The target was an ABM domain-containing protein from *Exiguobacterium*, and the sequence used may be one domain of a longer protein. The binder was a 63-residue minibinder made of an N-terminal loop followed by helices. Everything reported here, structures and outcomes alike, was computed by a model that predicts how well the two chains fit together; nothing was measured, and whether any of these designs really binds is unknown.

Target sequence: MSYGLIGKLTAVPGERETLLAILLEAATAMEREPTCTAYRVNVSLDDESIVVYEVWESIEAHQQSLSLETTQTLIGKARPILANIERLAVFEPRDGH

Starting design: SNTLFEYFSKEEIEELMESNKKRLKEQFKKIDELSPKERKELYEFRINFYKMLRDYEEYLKKQ

Computed backbone of the complex, before any changes:
Amino acid sequence: MSYGLIGKLTAVPGERETLLAILLEAATAMEREPTCTAYRVNVSLDDESIVVYEVWESIEAHQQSLSLETTQTLIGKARPILANIERLAVFEPRDGH
Amino acid sequence: SNTLFEYFSKEEIEELMESNKKRLKEQFKKIDELSPKERKELYEFRINFYKMLRDYEEYLKKQ
């Protein structure tokens, strides 16, 4: 069953562009993951956060992606400049386009 | 799940919280030197710091 999630990440002051670059690198890395069907990085218009829209073949596929060396490297890069991560939504995609 | 603990170990979260607490303190010492934009970023940082603390405390209660 497809698994969708929306996350909200906020950087420490002055580091939003650094965090954005890390997340765009994550989006590029996820192009090589056949179980990831969407990974969209968005700059919020409401505040200083970055909003990431993800779709995976299953919740297990998403969980397995967190163990990838590339994912762990990107998480490690983000950690020192991260103020918060929130889950805004999880969902089952039904229709696209 | 999409919690903070999905991405980081307990130890990593505690280090992040301590580092950000120190950063928050240092930034507020300089608040009179900050531009209006920088002050807005600092206030948003404070909000997000306390959200992270709350989420950590809720996680500990469920263990």

In its predicted pose, the starting binder met the target with three segments. Its N-terminal loop lay near the target strand residue I85: binder L4 and Y7 both packed there, Y7 also reached L66 and I75, and F8 packed on I75, R79 and L82. On helix 1, E12 formed a salt bridge with target R79, while N20 and R23 hydrogen-bonded to the target's backbone at L82 and P80. On helix 2, F45 packed on V12, P13 and A83, N48 packed on T10 and N84, and K51 formed a salt bridge with E86. Two binder acids, E41 and E44, sat close to the target's own acid E48. Substitutions were then tried in turn, each judged against the working design, meaning the best design up to that point.

The first mutant carried F45E, in the middle of helix 2. It ranked far lower than the starting design, which remained the working design. F45 had packed its aromatic ring on target V12, P13 and A83. With glutamate there, the model no longer gave a pose it could stand behind, so no replacement contacts can be described. The likely reason is that a charged side chain is poorly suited to a largely apolar patch.

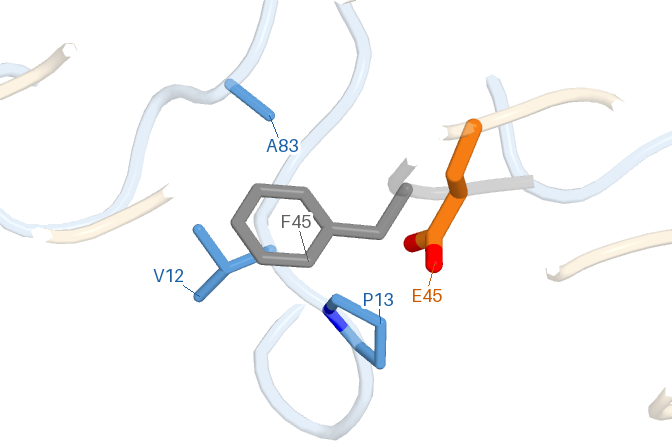
Close-up of F45E, with the old side chain in gray, the new one in orange and target residues V12, P13 and A83 in blue. These views use one predicted model apiece and draw its polar contacts as dashes; the discussion ignores those that don't recur across predictions.

K51H changed a lysine further along helix 2. This mutant was predicted to bind worse, and the working design was kept. K51 had paired with target E86, although it also sat near the like-charged target K8. H51 made no lasting contact with the target. Elsewhere, binder E15 gained a salt bridge with target R79 and binder L16 came to pack on the same arginine, but these gains did not make up the difference. Loss of the charge pair with E86 may have contributed, since histidine is shorter than lysine and carries a full positive charge less readily.

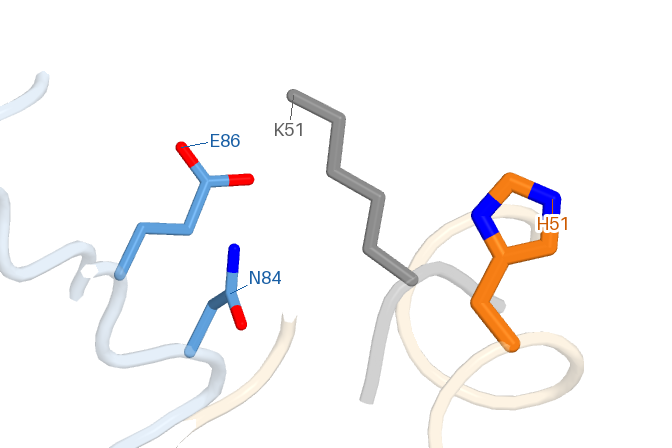
Close-up of K51H beside target residues N84 and E86.

F8L exchanged one hydrophobic residue for a smaller one in the N-terminal loop. The mutant scored below the working design and was not carried forward. F8 had packed on target I75, R79 and L82, whereas L8 made only a marginal contact with I75. Binder L16 picked up packing on L82, but on helix 2 the contacts of N48 with T10 and N84 disappeared, as did the hydrogen bond from E44 to the backbone of E48. Leucine is apolar too, so the shortfall probably reflects its smaller size and missing ring.

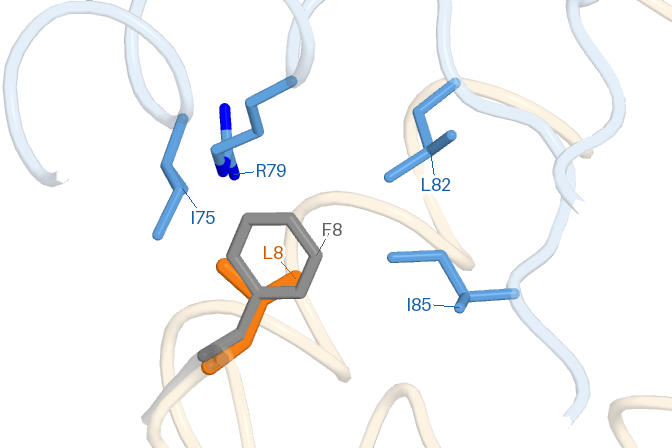
Close-up of F8L with target residues I75, R79, L82 and I85.

S1D placed an acid at the very start of the binder, close to target R87. It was predicted to be harmful, and the working design stood. This was not for want of local contacts: S1 had only grazed R87, while D1 formed both a salt bridge and a backbone-to-backbone hydrogen bond with it. The neighboring loop also gained, with T3 hydrogen-bonding backbone to backbone with I85 and L4 packing on L82. On helix 2, however, N48 lost its packing on T10 and N84. That loss may have mattered, but the contacts do not settle why the mutant ranked lower.

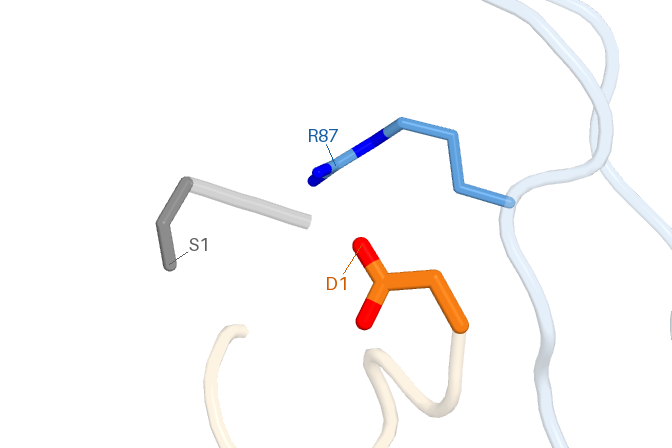
Close-up of S1D at target residue R87, with the old binder laid onto the new pose.

N48L replaced a polar residue on helix 2 with an apolar one of similar size. The mutant ranked higher than the starting design and became the working design. L48 packed on the same two target residues as N48 had, T10 and N84. The improvement came despite losses nearby: E44 no longer hydrogen-bonded to the backbone of E48, and K51 gave up its salt bridge with E86 along with its proximity to K8. A plausible reading is that leucine gains more from being buried against the target than asparagine, whose amide had no hydrogen bond to the target here.

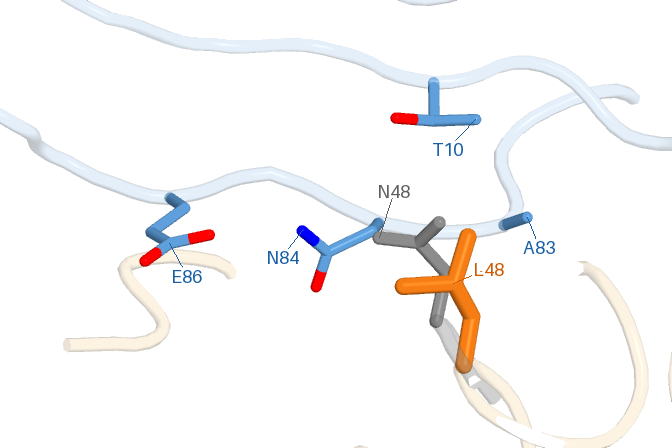
Close-up of N48L with target residues T10, A83, N84 and E86.

F8K/K51L altered the N-terminal loop and helix 2 together. The double mutant was predicted to bind far worse, so L48 stayed in place with the rest of the working design unchanged. F8 had still been packing on I75, R79 and L82, while K51 now only brushed N84. Neither new side chain was placed with any confidence. A lysine at position 8 would put a positive charge near target R79, a likely source of trouble, but the two substitutions were not separated and the blame cannot be assigned.

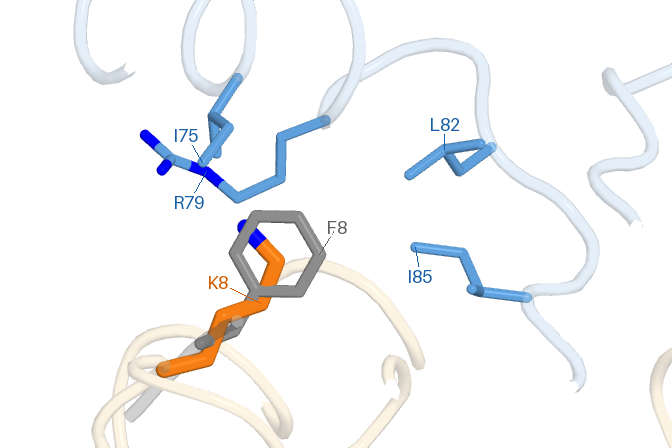
Close-up of F8K, laid onto the pose of the earlier design, with target residues I75, R79, L82 and I85.

L16Y introduced a larger, aromatic side chain on helix 1. It ranked far lower, and the working design was retained. L16 had touched target R79 and L82 only lightly, so there was little contact to lose. The model did not settle on a trustworthy position for the tyrosine. Its bulk may have been hard to fit between the helix and the target, though the contacts themselves do not explain so large a drop.

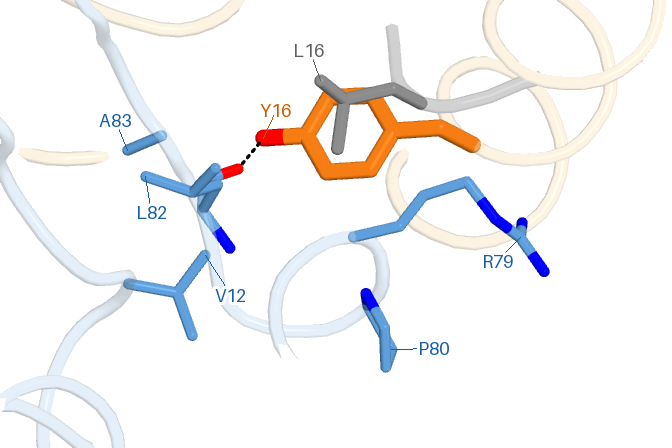
Close-up of L16Y with target residues V12, R79, P80, L82 and A83.

T3I made a loop residue larger and fully apolar. The substitution was predicted to be harmless, with a score about level with the working design, which was left as it was. T3 had hydrogen-bonded backbone to backbone with I85 and packed on R87. I3 kept the backbone hydrogen bond, which does not rely on the side chain, and spread its packing over I85, E86 and R87. The added contact brought no clear predicted benefit, perhaps because the backbone pairing is the more important part of this contact.

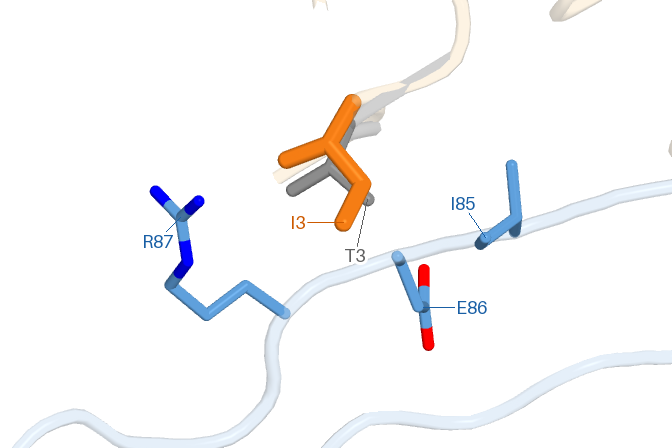
Close-up of T3I with target residues I85, E86 and R87.

N20L/L48Q removed a polar side chain from helix 1 and put one into helix 2. The pair was predicted to be strongly harmful and was not adopted. N20 had hydrogen-bonded to the backbone of target L82, which a leucine side chain cannot do. L48 had packed on T10 and N84, where glutamine would be more costly to bury. Either change could have hurt, but they were made together and the model offered no dependable pose from which to tell them apart.

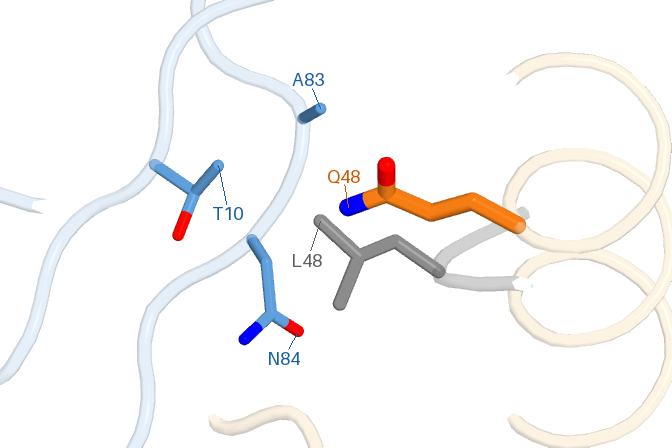
Close-up of L48Q with target residues T10, A83 and N84.

E41F/F45W put two large aromatic residues on helix 2. This mutant, too, scored far below the working design, which was kept. Its contacts looked respectable. E41 had packed on target E48 despite the matching negative charges, and F41 packed on T10, P13 and E48. W45 touched the same V12, P13 and A83 as F45 had. The one listed loss was distant, a backbone-to-backbone hydrogen bond between S1 and R87. Crowding from the added bulk is possible, but the contacts do not account for the result, and neither substitution can be singled out.

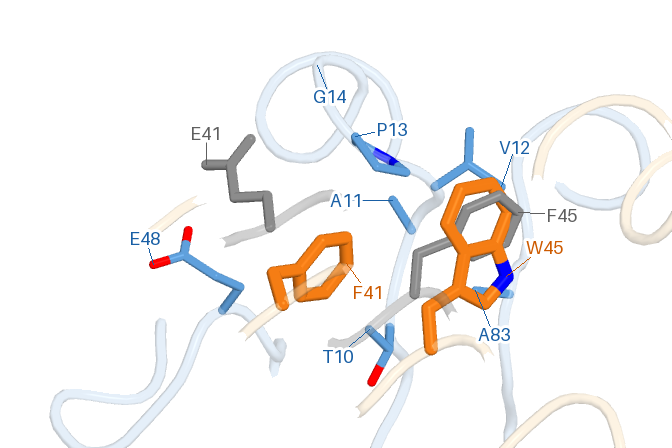
Close-up of E41F/F45W with target residues T10, A11, V12, P13, G14, E48 and A83.

T3A/E41Y trimmed the loop residue and replaced the helix 2 acid with tyrosine. The mutant was predicted to bind better and became the working design. A3 kept the backbone-to-backbone hydrogen bond with I85 and packed on I85 and E86, giving up T3's contact with R87. Y41 still packed on target E48 and now also hydrogen-bonded to it, where E41 had set one negative charge against another. Relief of that repulsion is a reasonable explanation, but the share owed to each substitution is unknown.

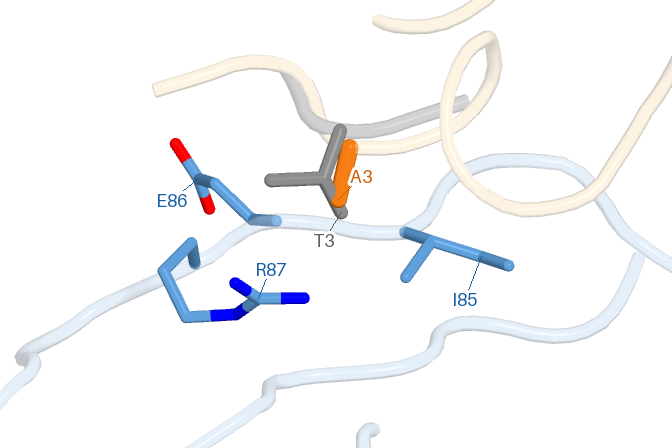
Close-up of T3A with target residues I85, E86 and R87.

R23E reversed the charge of a helix 1 residue. It ranked far lower, and the working design did not change. In that design, R23 packed on target V12 and formed a salt bridge with target E15. No confident placement was obtained for E23. A glutamate there would probably have faced E15 with a like charge instead of an opposite one, which fits the size of the predicted loss.

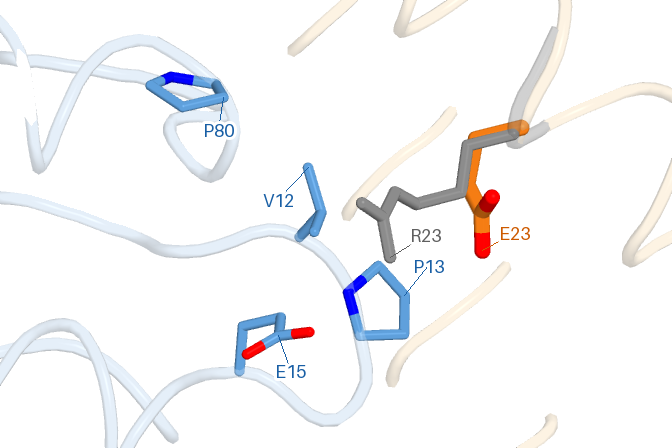
Close-up of R23E, laid onto the pose of the earlier design, with target residues V12, P13, E15 and P80.

A3S/Y7R changed two residues of the N-terminal loop. The double mutant was predicted to be far worse than the working design and was set aside. A3 had paired with the backbone of I85 and packed on I85 and E86, while Y7 had packed on L66, I75 and I85. The model could not place either replacement reliably. Arginine's charge is an unlikely match for the apolar surface under Y7, though the effect of A3S was not tested separately.

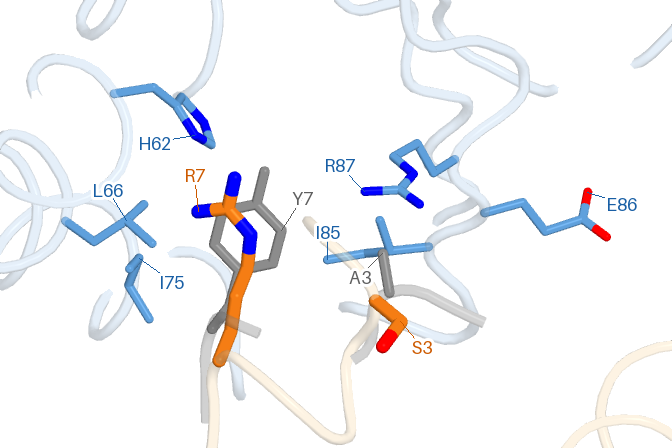
Close-up of A3S/Y7R with target residues H62, L66, I75, I85, E86 and R87.

L48F enlarged the apolar residue gained earlier on helix 2. It was predicted to bind worse, and L48 was retained. F48 in fact touched more of the target, packing on A83 as well as T10 and N84. Its neighbor Y41 shifted its contacts, losing the hydrogen bond to E48 while gaining one to the backbone of A11 and packing on P13. The larger ring may have disturbed this part of helix 2, which would make more contact a poor guide to rank here.

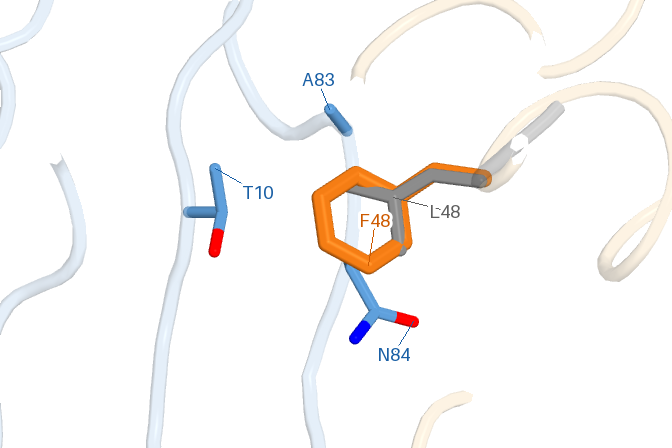
Close-up of L48F with target residues T10, A83 and N84.

Y7F removed only the hydroxyl group from the loop tyrosine. The mutant scored level with the working design, which was kept. F7 packed on L66, I75 and I85 exactly as Y7 had. The aromatic ring therefore appears to supply most of what this position offers, with the hydroxyl adding little in the prediction.

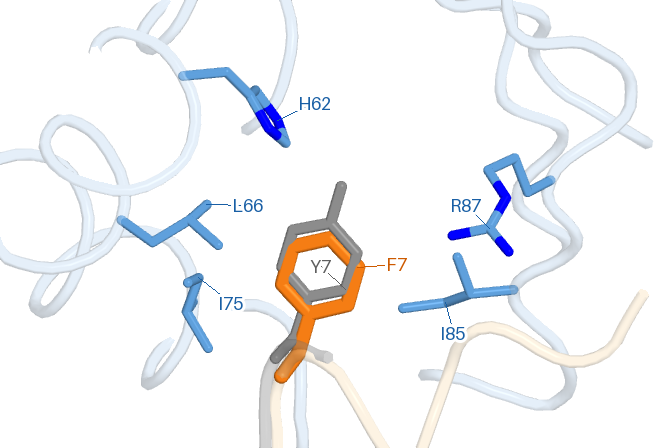
Close-up of Y7F with target residues H62, L66, I75, I85 and R87.

E12Q neutralized an acid on helix 1. Its rank was essentially unchanged, and the working design again stayed as it was. E12 had both packed on target R79 and formed a salt bridge with it; Q12 kept the packing and lost the salt bridge. The charge pair seems to have added little here, perhaps because the cost of stripping water from both charges offset its attraction.

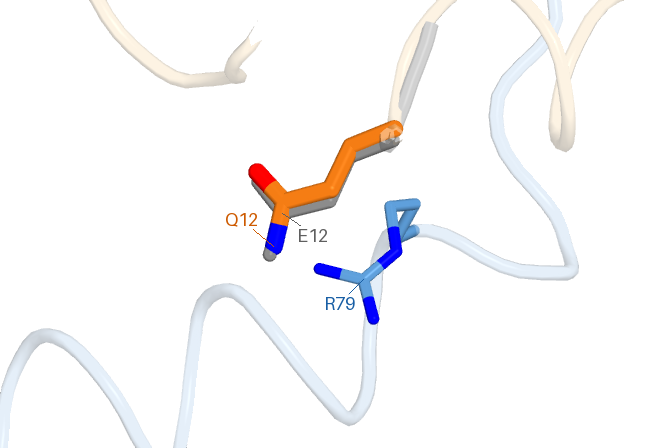
Close-up of E12Q with target residue R79.

L16M replaced a branched apolar residue on helix 1 with a longer, unbranched one. The mutant ranked higher and was carried forward as the working design. L16 had packed on target L82, whereas M16 packed on R79. On helix 2, L48 also gained contact with A83. Methionine's flexible, apolar side chain may adapt well to the long arginine, though the additional contact at L48 may have helped too.

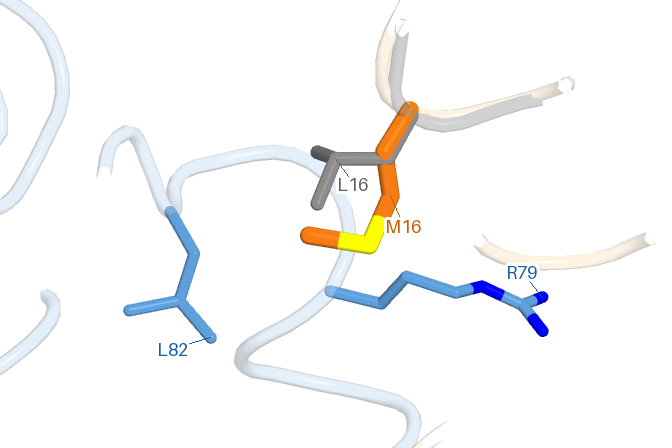
Close-up of L16M with target residues R79 and L82.

That mutant was the best design overall. It carried T3A, L16M, E41Y and N48L, and ranked far higher than the starting design, with a confidently predicted interface.

Final design: SNALFEYFSKEEIEEMMESNKKRLKEQFKKIDELSPKERKYLYEFRILFYKMLRDYEEYLKKQ

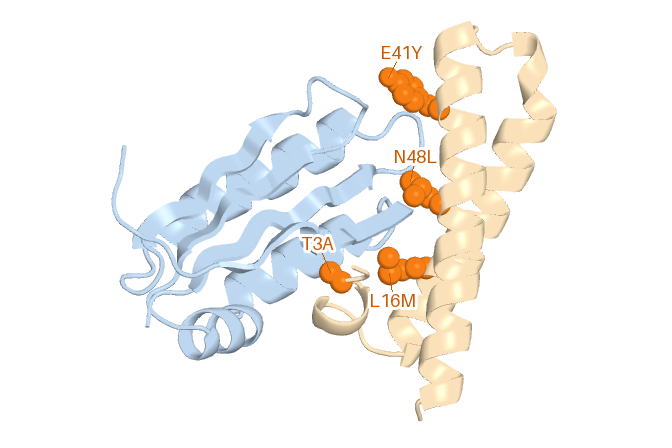
The whole final complex, with the target in pale blue, the binder in pale orange and the side chains that differ from the starting design as orange spheres.

In the final model, the N-terminal loop ran along target I85 to R87. S1 and A3 formed backbone-to-backbone hydrogen bonds with R87 and I85, E6 formed a salt bridge with R87, and Y7 hydrogen-bonded to R87 while packing on L66 and I85. Helix 1 covered R79 with E12 and M16, and N20 still held the backbone of L82. On helix 2, Y41 engaged E48, F45 packed on V12, P13 and A83, and L48 packed on T10, A83 and N84, with M52 also touching A83.

Taken together, the predictions favor a binder that presents apolar side chains of the right size to this target, with polar groups only where they have a partner. Position 45 calls for an aromatic residue against V12, P13 and A83: phenylalanine was retained throughout, glutamate was strongly disfavored, and tryptophan appeared only in a failed pair. Position 8 favors phenylalanine over the smaller leucine, and lysine looks risky, though it was tried only alongside another change. Position 7 needs an aromatic ring, with or without its hydroxyl; arginine failed there, again in a pair.

Fit matters as much as greasiness. At position 48, leucine was preferred to both asparagine and the bulkier phenylalanine, while glutamine failed in combination. At position 16, facing R79 and L82, methionine was favored over leucine and tyrosine was strongly disfavored. Position 3 tolerates a small or a branched side chain while its backbone pairs with I85.

Charge is best judged against the target residue it meets. An acid at position 23, near target E15, was heavily penalized, so arginine is the safer choice. Near target E48, tyrosine at position 41 belonged to a successful pair, while phenylalanine there belonged to a failed one. N20 is worth keeping for its hydrogen bond to the backbone of L82, although its loss was never tested alone. Yet salt bridges were no guarantee of a better rank: a new one at position 1 accompanied a lower rank, and losing one at position 12 cost almost nothing. What the predictions most consistently warn against is putting charge on the apolar patches, or adding bulk simply to gain contacts.